# Nanobody variants against a reactive intermediate/imine deaminase

A lone histidine stands among the prolines, small residues and aspartates of a loop-built site on the target, a reactive intermediate/imine deaminase from Actinomycetes. The binder is a nanobody (VHH). Every structure here is a model, and every effect on binding is computed rather than measured.

Target sequence: MPRQQISTDLAPSPAGPYSQAIAANGFLYTAGQTPHDPATGDTIGTTIEEQTAQTMKNLAAVLGAHGLNFSHVVKATVHLHHPGRDFAGFNAAYAEFVEAPYPARTTVGSFLGDFLVEIDVVAAIP

Starting nanobody: EVQLVESGGGLVQPGGSLRLSCAASGFTFNIYTWIGWVRRAPGKGEELVARTLASGGDTYYADSVKGRFTISADISKNTAYLQMNSLRVEDTAVYYCARGRRKRKDDFSFDIWGQGTLVTVSS

Folding the sequences together gives this model.
Amino acid sequence: MPRQQISTDLAPSPAGPYSQAIAANGFLYTAGQTPHDPATGDTIGTTIEEQTAQTMKNLAAVLGAHGLNFSHVVKATVHLHHPGRDFAGFNAAYAEFVEAPYPARTTVGSFLGDFLVEIDVVAAIP
Amino acid sequence: EVQLVESGGGLVQPGGSLRLSCAASGFTFNIYTWIGWVRRAPGKGEELVARTLASGGDTYYADSVKGRFTISADISKNTAYLQMNSLRVEDTAVYYCARGRRKRKDDFSFDIWGQGTLVTVSS
């Protein structure tokens, strides 16, 4: 099966048996990205806005490893630790990274432990 | 105040085993945290013995210890370990636990250090 593993030092290293992204059949699928520093593993930021920004930077790094950016993203899946509290702040920070036409998006609540947001995306490879 | 505190060093005969522990306070391990063990033998410089993600991924060992030493971490206890088996006289050193900072693939530095624990292997 012609799957291509995508790897970059500019996003957190995989912490288990998964890839940062896999490209197949004209699409790139990322693992969930989190607001952790690629160098130290520390959570970056204490607010949803700060943590969303770091998570989107980590996604940008993974996309960039295959020559892509957010304009190629067709689907985003967003997990919020506090969906009621953080939905508006998440949207404001997320909006700084995407432009119309926007990806399809699912936003749900999930228990994330000690951080606020996790996002995976699917991108179309031109 | 961020600390790493090593324990478990001591005197052991060649062929013996020791388990070093490294308890962190002031910061919390997560699955992305890098932890390493560095040793200084008398009159020698630093040698990176082992490093790992606390999750157990992406583990490195120096050639001098491969097959004899095992690095691990228990995130729930905020503690890292170095299991040292088949010890040799040349393993005598002060062993330091350190938190890693990876800048690029294979470009690690350490930004938090313990004070060290002495391991003496003597026949």

Numbering runs sequentially along each chain and follows no antibody scheme. In the binder's CDR1, N30 hydrogen-bonds to the backbone of target G41, I31 rests on target A15, and Y32 lies against target P12, A15, H36 and G41. S55 in CDR2 also meets target A15. In CDR3, R99, R101, R102 and K105 together reach target D9, A39, T40 and D42.

Each design mutates the working design, the best binder so far, and is compared with it.

## 1. W34S

Would W34S make the binder better? Probably not; predicted binding is worse. W34 in CDR1 only grazes target S13, A39 and T40, yet with serine the model cannot place the binder reliably. The large ring may support the binding loops in a way that a small polar group cannot.

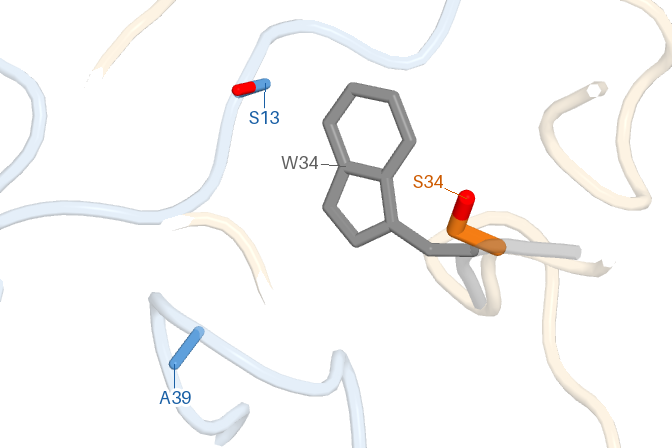
W34S is shown near target S13 and A39, with the old side chain gray, the new one orange and target residues blue. Only one of the repeated predictions is pictured each time, with dashes for its possible hydrogen bonds; some don't hold up in repeat predictions, and the text doesn't count them.

## 2. W34V

Does binding go up, go down or stay flat after W34V? Down, and the predicted drop is large. The light contacts of tryptophan again give way to an uncertain pose. Valine is hydrophobic, so that property alone seems too little to replace the ring, and W34 stays.

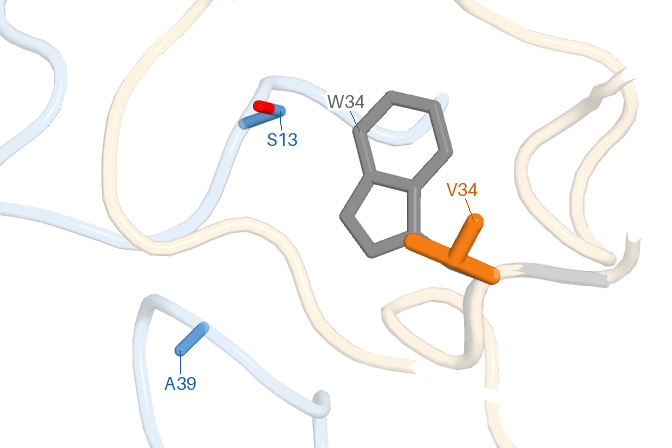
W34V is overlaid on the earlier design's pose, beside target S13 and A39.

## 3. G100L

Would the G100L variant be preferred over the working design? Yes, it is predicted to bind better. Glycine and leucine at this CDR3 position both just brush target A39 and T40, so their contacts do not explain the gain. Leucine allows less backbone freedom and may steady the loop. G100L is carried forward.

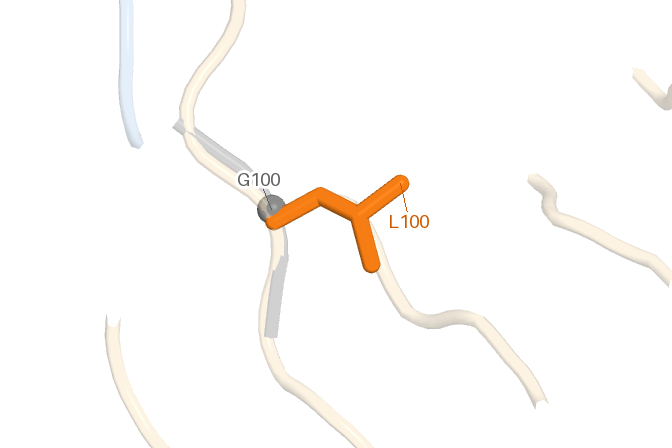
G100L is shown with no target residue close enough to draw.

## 4. F29L + R102K

Would F29L + R102K improve the binder? Probably, yes; modeled binding is better. Position 29 in CDR1 has no lasting target contact before or after. In CDR3, K102 keeps arginine's salt bridge to target D9, its hydrogen bond to target S13 and its backbone pairing with target A39. It gives up packing against target D9 and hydrogen bonds to the backbone of target D9, A11 and P38, while binder R99 settles against target T40.

Neither mutation can be credited separately, and both join the working design.

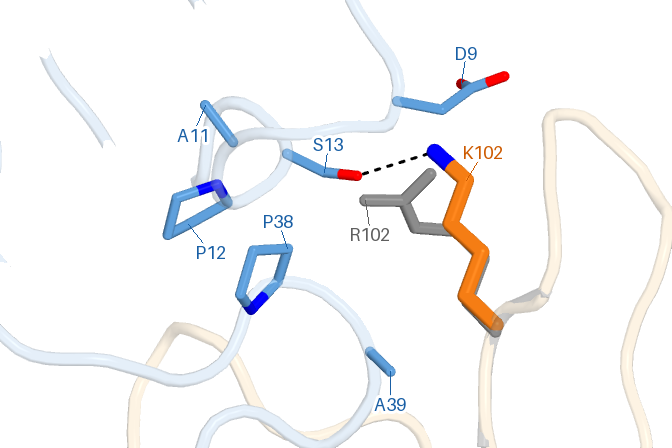
R102K is shown among target D9, A11, P12, S13, P38 and A39.

## 5. R99S

Is binding up, down or flat after R99S? Sharply down, by prediction. R99 in CDR3 lies along target T40 and forms a salt bridge with target D42, whereas the serine variant has no dependable placement. Serine probably lacks both the reach and the charge to serve this patch.

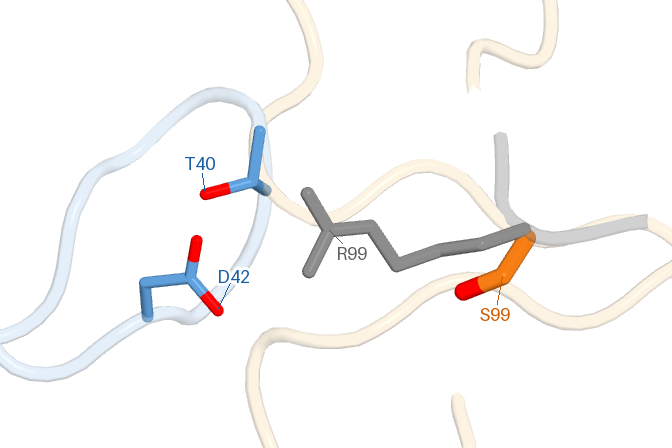
R99S is overlaid on the earlier design's pose, beside target T40 and D42.

## 6. S55E

Would S55E be preferred for engaging the target? No, the working design is expected to bind far better. S55 in CDR2 sits against target A15 and hydrogen-bonds to its backbone. Glutamate loses that bond and hardly meets the alanine, and binder R99 loses its packing against target T40. The longer, charged side chain seems a poor fit for so close an approach.

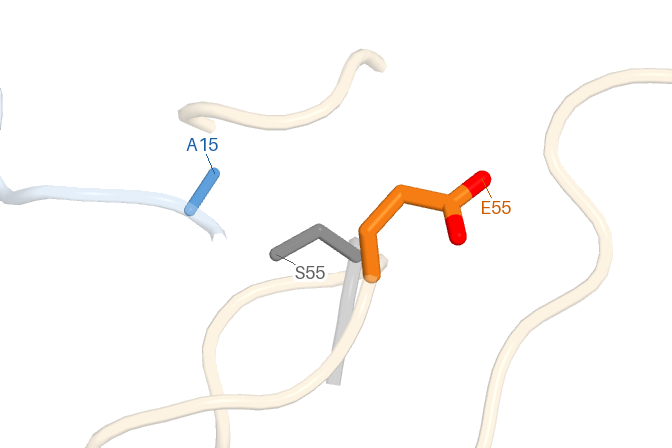
S55E is shown beside target A15.

## 7. G57M

Would G57M make the binder better? Probably, yes; computed binding improves. G57 in CDR2 only skims target A15 and G16, while methionine packs against both. Its flexible, nonpolar side chain plausibly covers surface that these small residues leave open. G57M enters the working design.

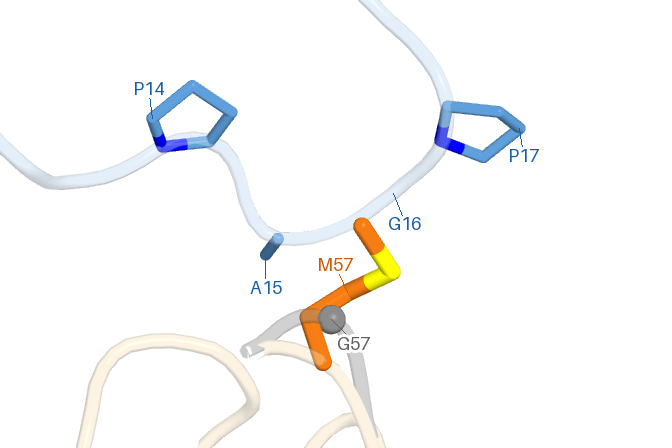
G57M is shown with target P14, A15, G16 and P17.

## 8. N30Q + R99T

Which way does binding move after N30Q + R99T? Far down, in the model. In CDR1, position 30 trades its hydrogen bond to the backbone of target G41 for bonds to target H36 and D114, and also leans on that histidine. T99 holds neither target T40 nor D42, and binder R101 loses its packing against target A39.

Given design 5, losing R99 is the likely cause, though the effect of N30Q alone is unknown.

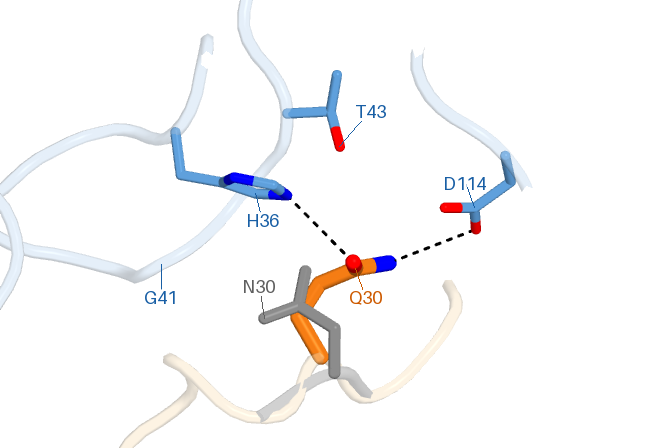
N30Q is shown with target H36, G41, T43 and D114.

## 9. Y32T

Would Y32T be chosen over the working design? No, its predicted binding is much weaker. The ring of Y32 in CDR1 spans target P12, A15 and H36, and with threonine the binder's position becomes uncertain. Threonine retains a hydroxyl, which suggests that the broad aromatic face is what suits this surface.

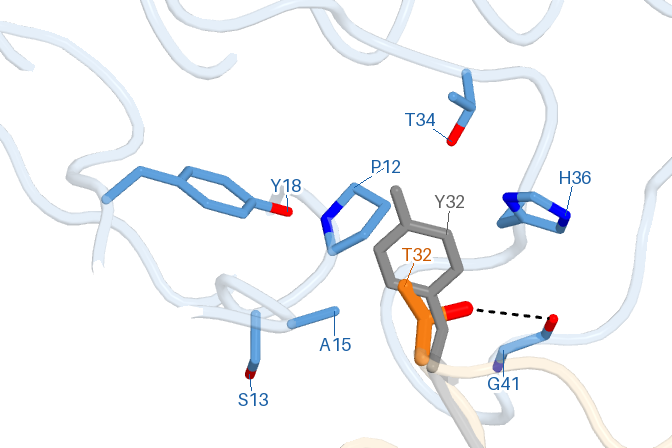
Y32T is shown with target P12, S13, A15, Y18, T34, H36 and G41.

## 10. F27L + R99D

Would F27L + R99D make the binder better? Probably not; it looks far worse in the model. Position 27 in CDR1 only brushes target D42 with either side chain. D99 loses arginine's contacts with target T40 and D42, and binder Y32 no longer rests on target P12. Aspartate may be repelled by target D42, although a cost from F27L cannot be excluded.

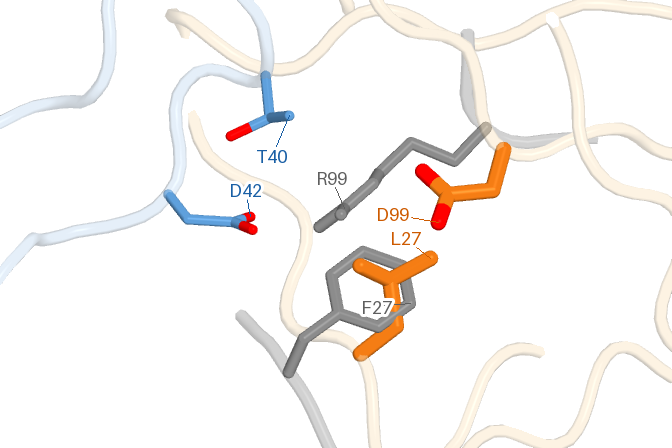
F27L + R99D is shown with target T40 and D42.

## 11. S55K

Does binding rise, fall or hold after S55K? It is predicted to fall steeply. Lysine loses serine's hydrogen bond and close fit with target A15. Since glutamate also fares badly, length or the missing hydroxyl is a likelier explanation than the sign of the charge.

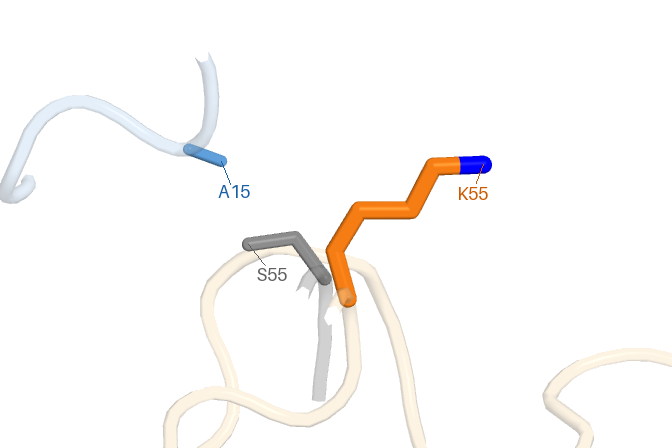
S55K is shown beside target A15.

## 12. R99Y + K102W

Would R99Y + K102W be preferred for engaging the target? No, the working design is computed to bind far better. These CDR3 mutations remove the charges that pair with target D42 and D9, and no trustworthy pose emerges. Bulky aromatics seem poor partners for the acids, but the cost cannot be divided between the mutations.

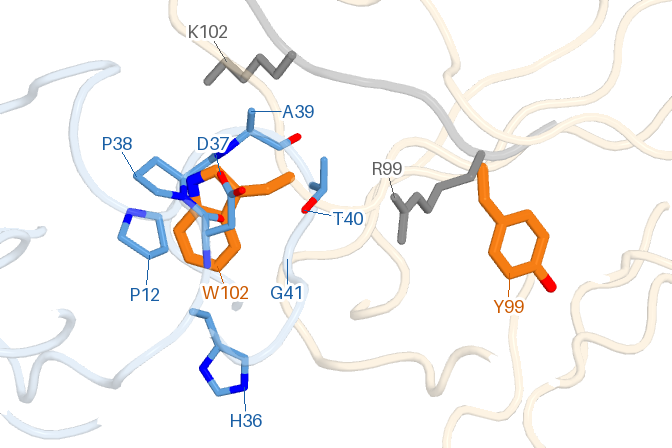
R99Y + K102W is overlaid on the earlier design's pose, with target P12 and H36 through G41.

## 13. L100G

Would L100G improve the binder? Probably not; returning to glycine weakens predicted binding. Leucine grazes target A39, and glycine grazes target A39 and T40, but binder K102 loses its hydrogen bond to target S13. This fits the idea that L100 helps position its CDR3 neighbors, and leucine stays.

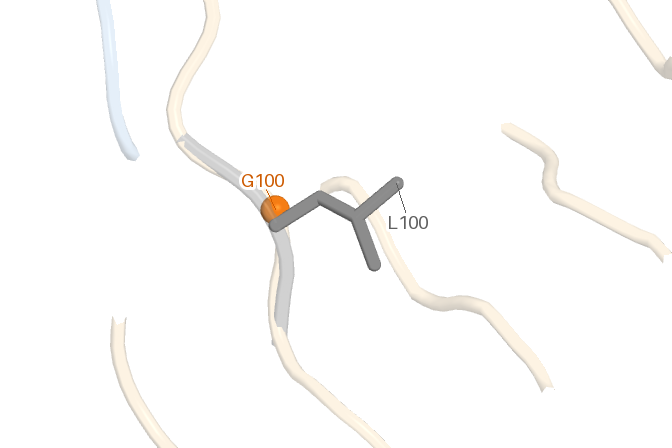
L100G is shown with no target residue near enough to draw.

## 14. D111T

Is binding up, down or flat after D111T? Down, according to the prediction. D111 in CDR3 lightly touches target T40, and threonine makes no persistent contact. Binder Y32 gains packing against target G41, while binder R99 loses it against target T40. The aspartate may help orient that arginine.

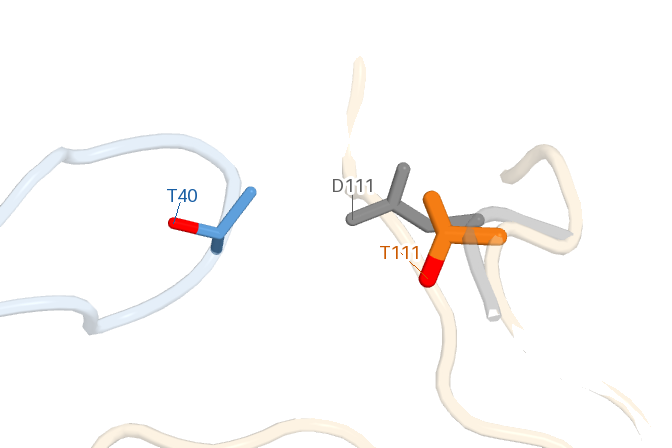
D111T is shown beside target T40.

## 15. W34L

Would W34L be favored over the working design? No, it is expected to bind less well. Leucine loses tryptophan's faint contacts with target S13, A39 and T40. Together with serine and valine, it points to a shaping role for the ring, though the contacts do not explain why valine costs the most.

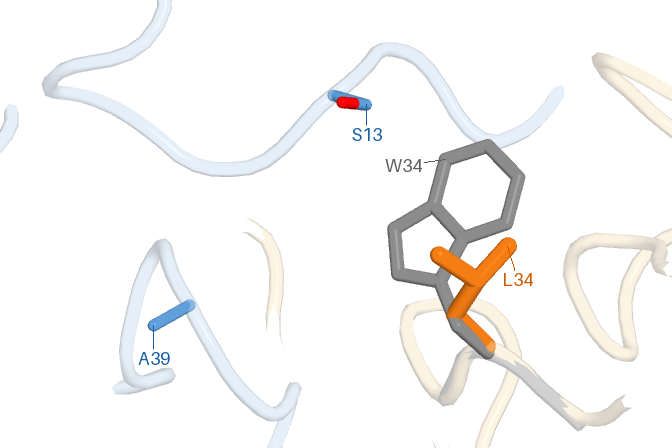
W34L is shown near target S13 and A39.

## 16. R101L

Would R101L make the binder better? Probably not; modeled binding is worse. Both side chains lie against target A39 and T40 from CDR3, and binder Y32 even adds packing against target G41. The contacts leave the loss unexplained, but positive charge may be useful near this acidic site.

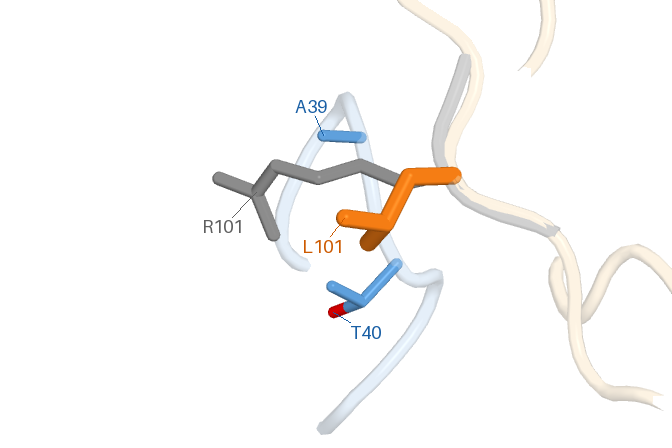
R101L is shown with target A39 and T40.

## 17. R104K

Does binding go up, go down or stay flat after R104K? It is predicted to stay about flat. Either side chain makes only glancing contact with target D9, and the mutation preserves the charge in CDR3. The working design keeps R104.

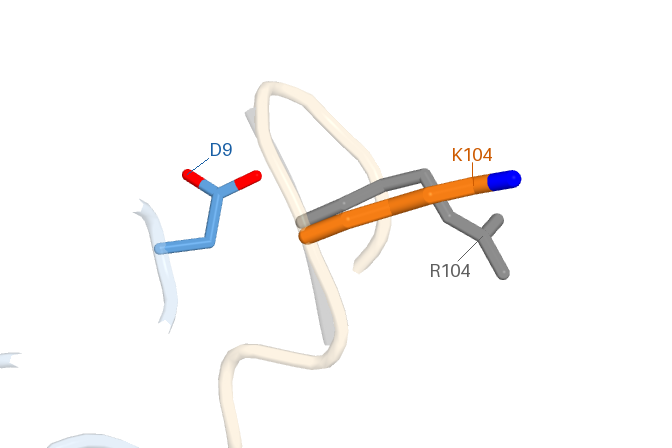
R104K is shown near target D9.

## What this target wants

The best design overall carries F29L + G57M + G100L + R102K. It is predicted to bind far better than the start, with moderate confidence in the modeled interface.

Final nanobody: EVQLVESGGGLVQPGGSLRLSCAASGFTLNIYTWIGWVRRAPGKGEELVARTLASGMDTYYADSVKGRFTISADISKNTAYLQMNSLRVEDTAVYYCARLRKKRKDDFSFDIWGQGTLVTVSS

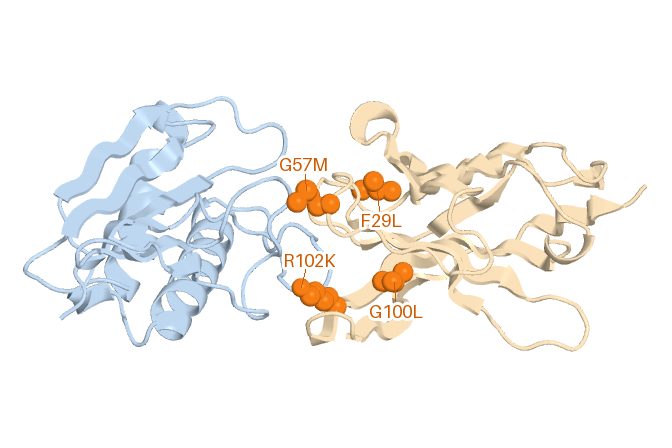
The final complex shows the target in pale blue and the binder in pale orange, with side chains that differ from the start as orange spheres.

The predictions favor a positively charged CDR3: R99 pairing with target D42, K102 pairing with target D9, and R101 lying over target A39 and T40. In CDR1 they favor a broad aromatic ring at position 32, across target P12, A15 and H36. In CDR2 they favor a small hydrogen-bonding serine at 55 and a methionine at 57 that covers target A15 and G16.

They also favor W34, L100 and D111, binder residues that scarcely touch the target and may instead shape the loops. The mutations to avoid are those that remove R99, shrink Y32 or W34, or put a long charged side chain at binder position 55.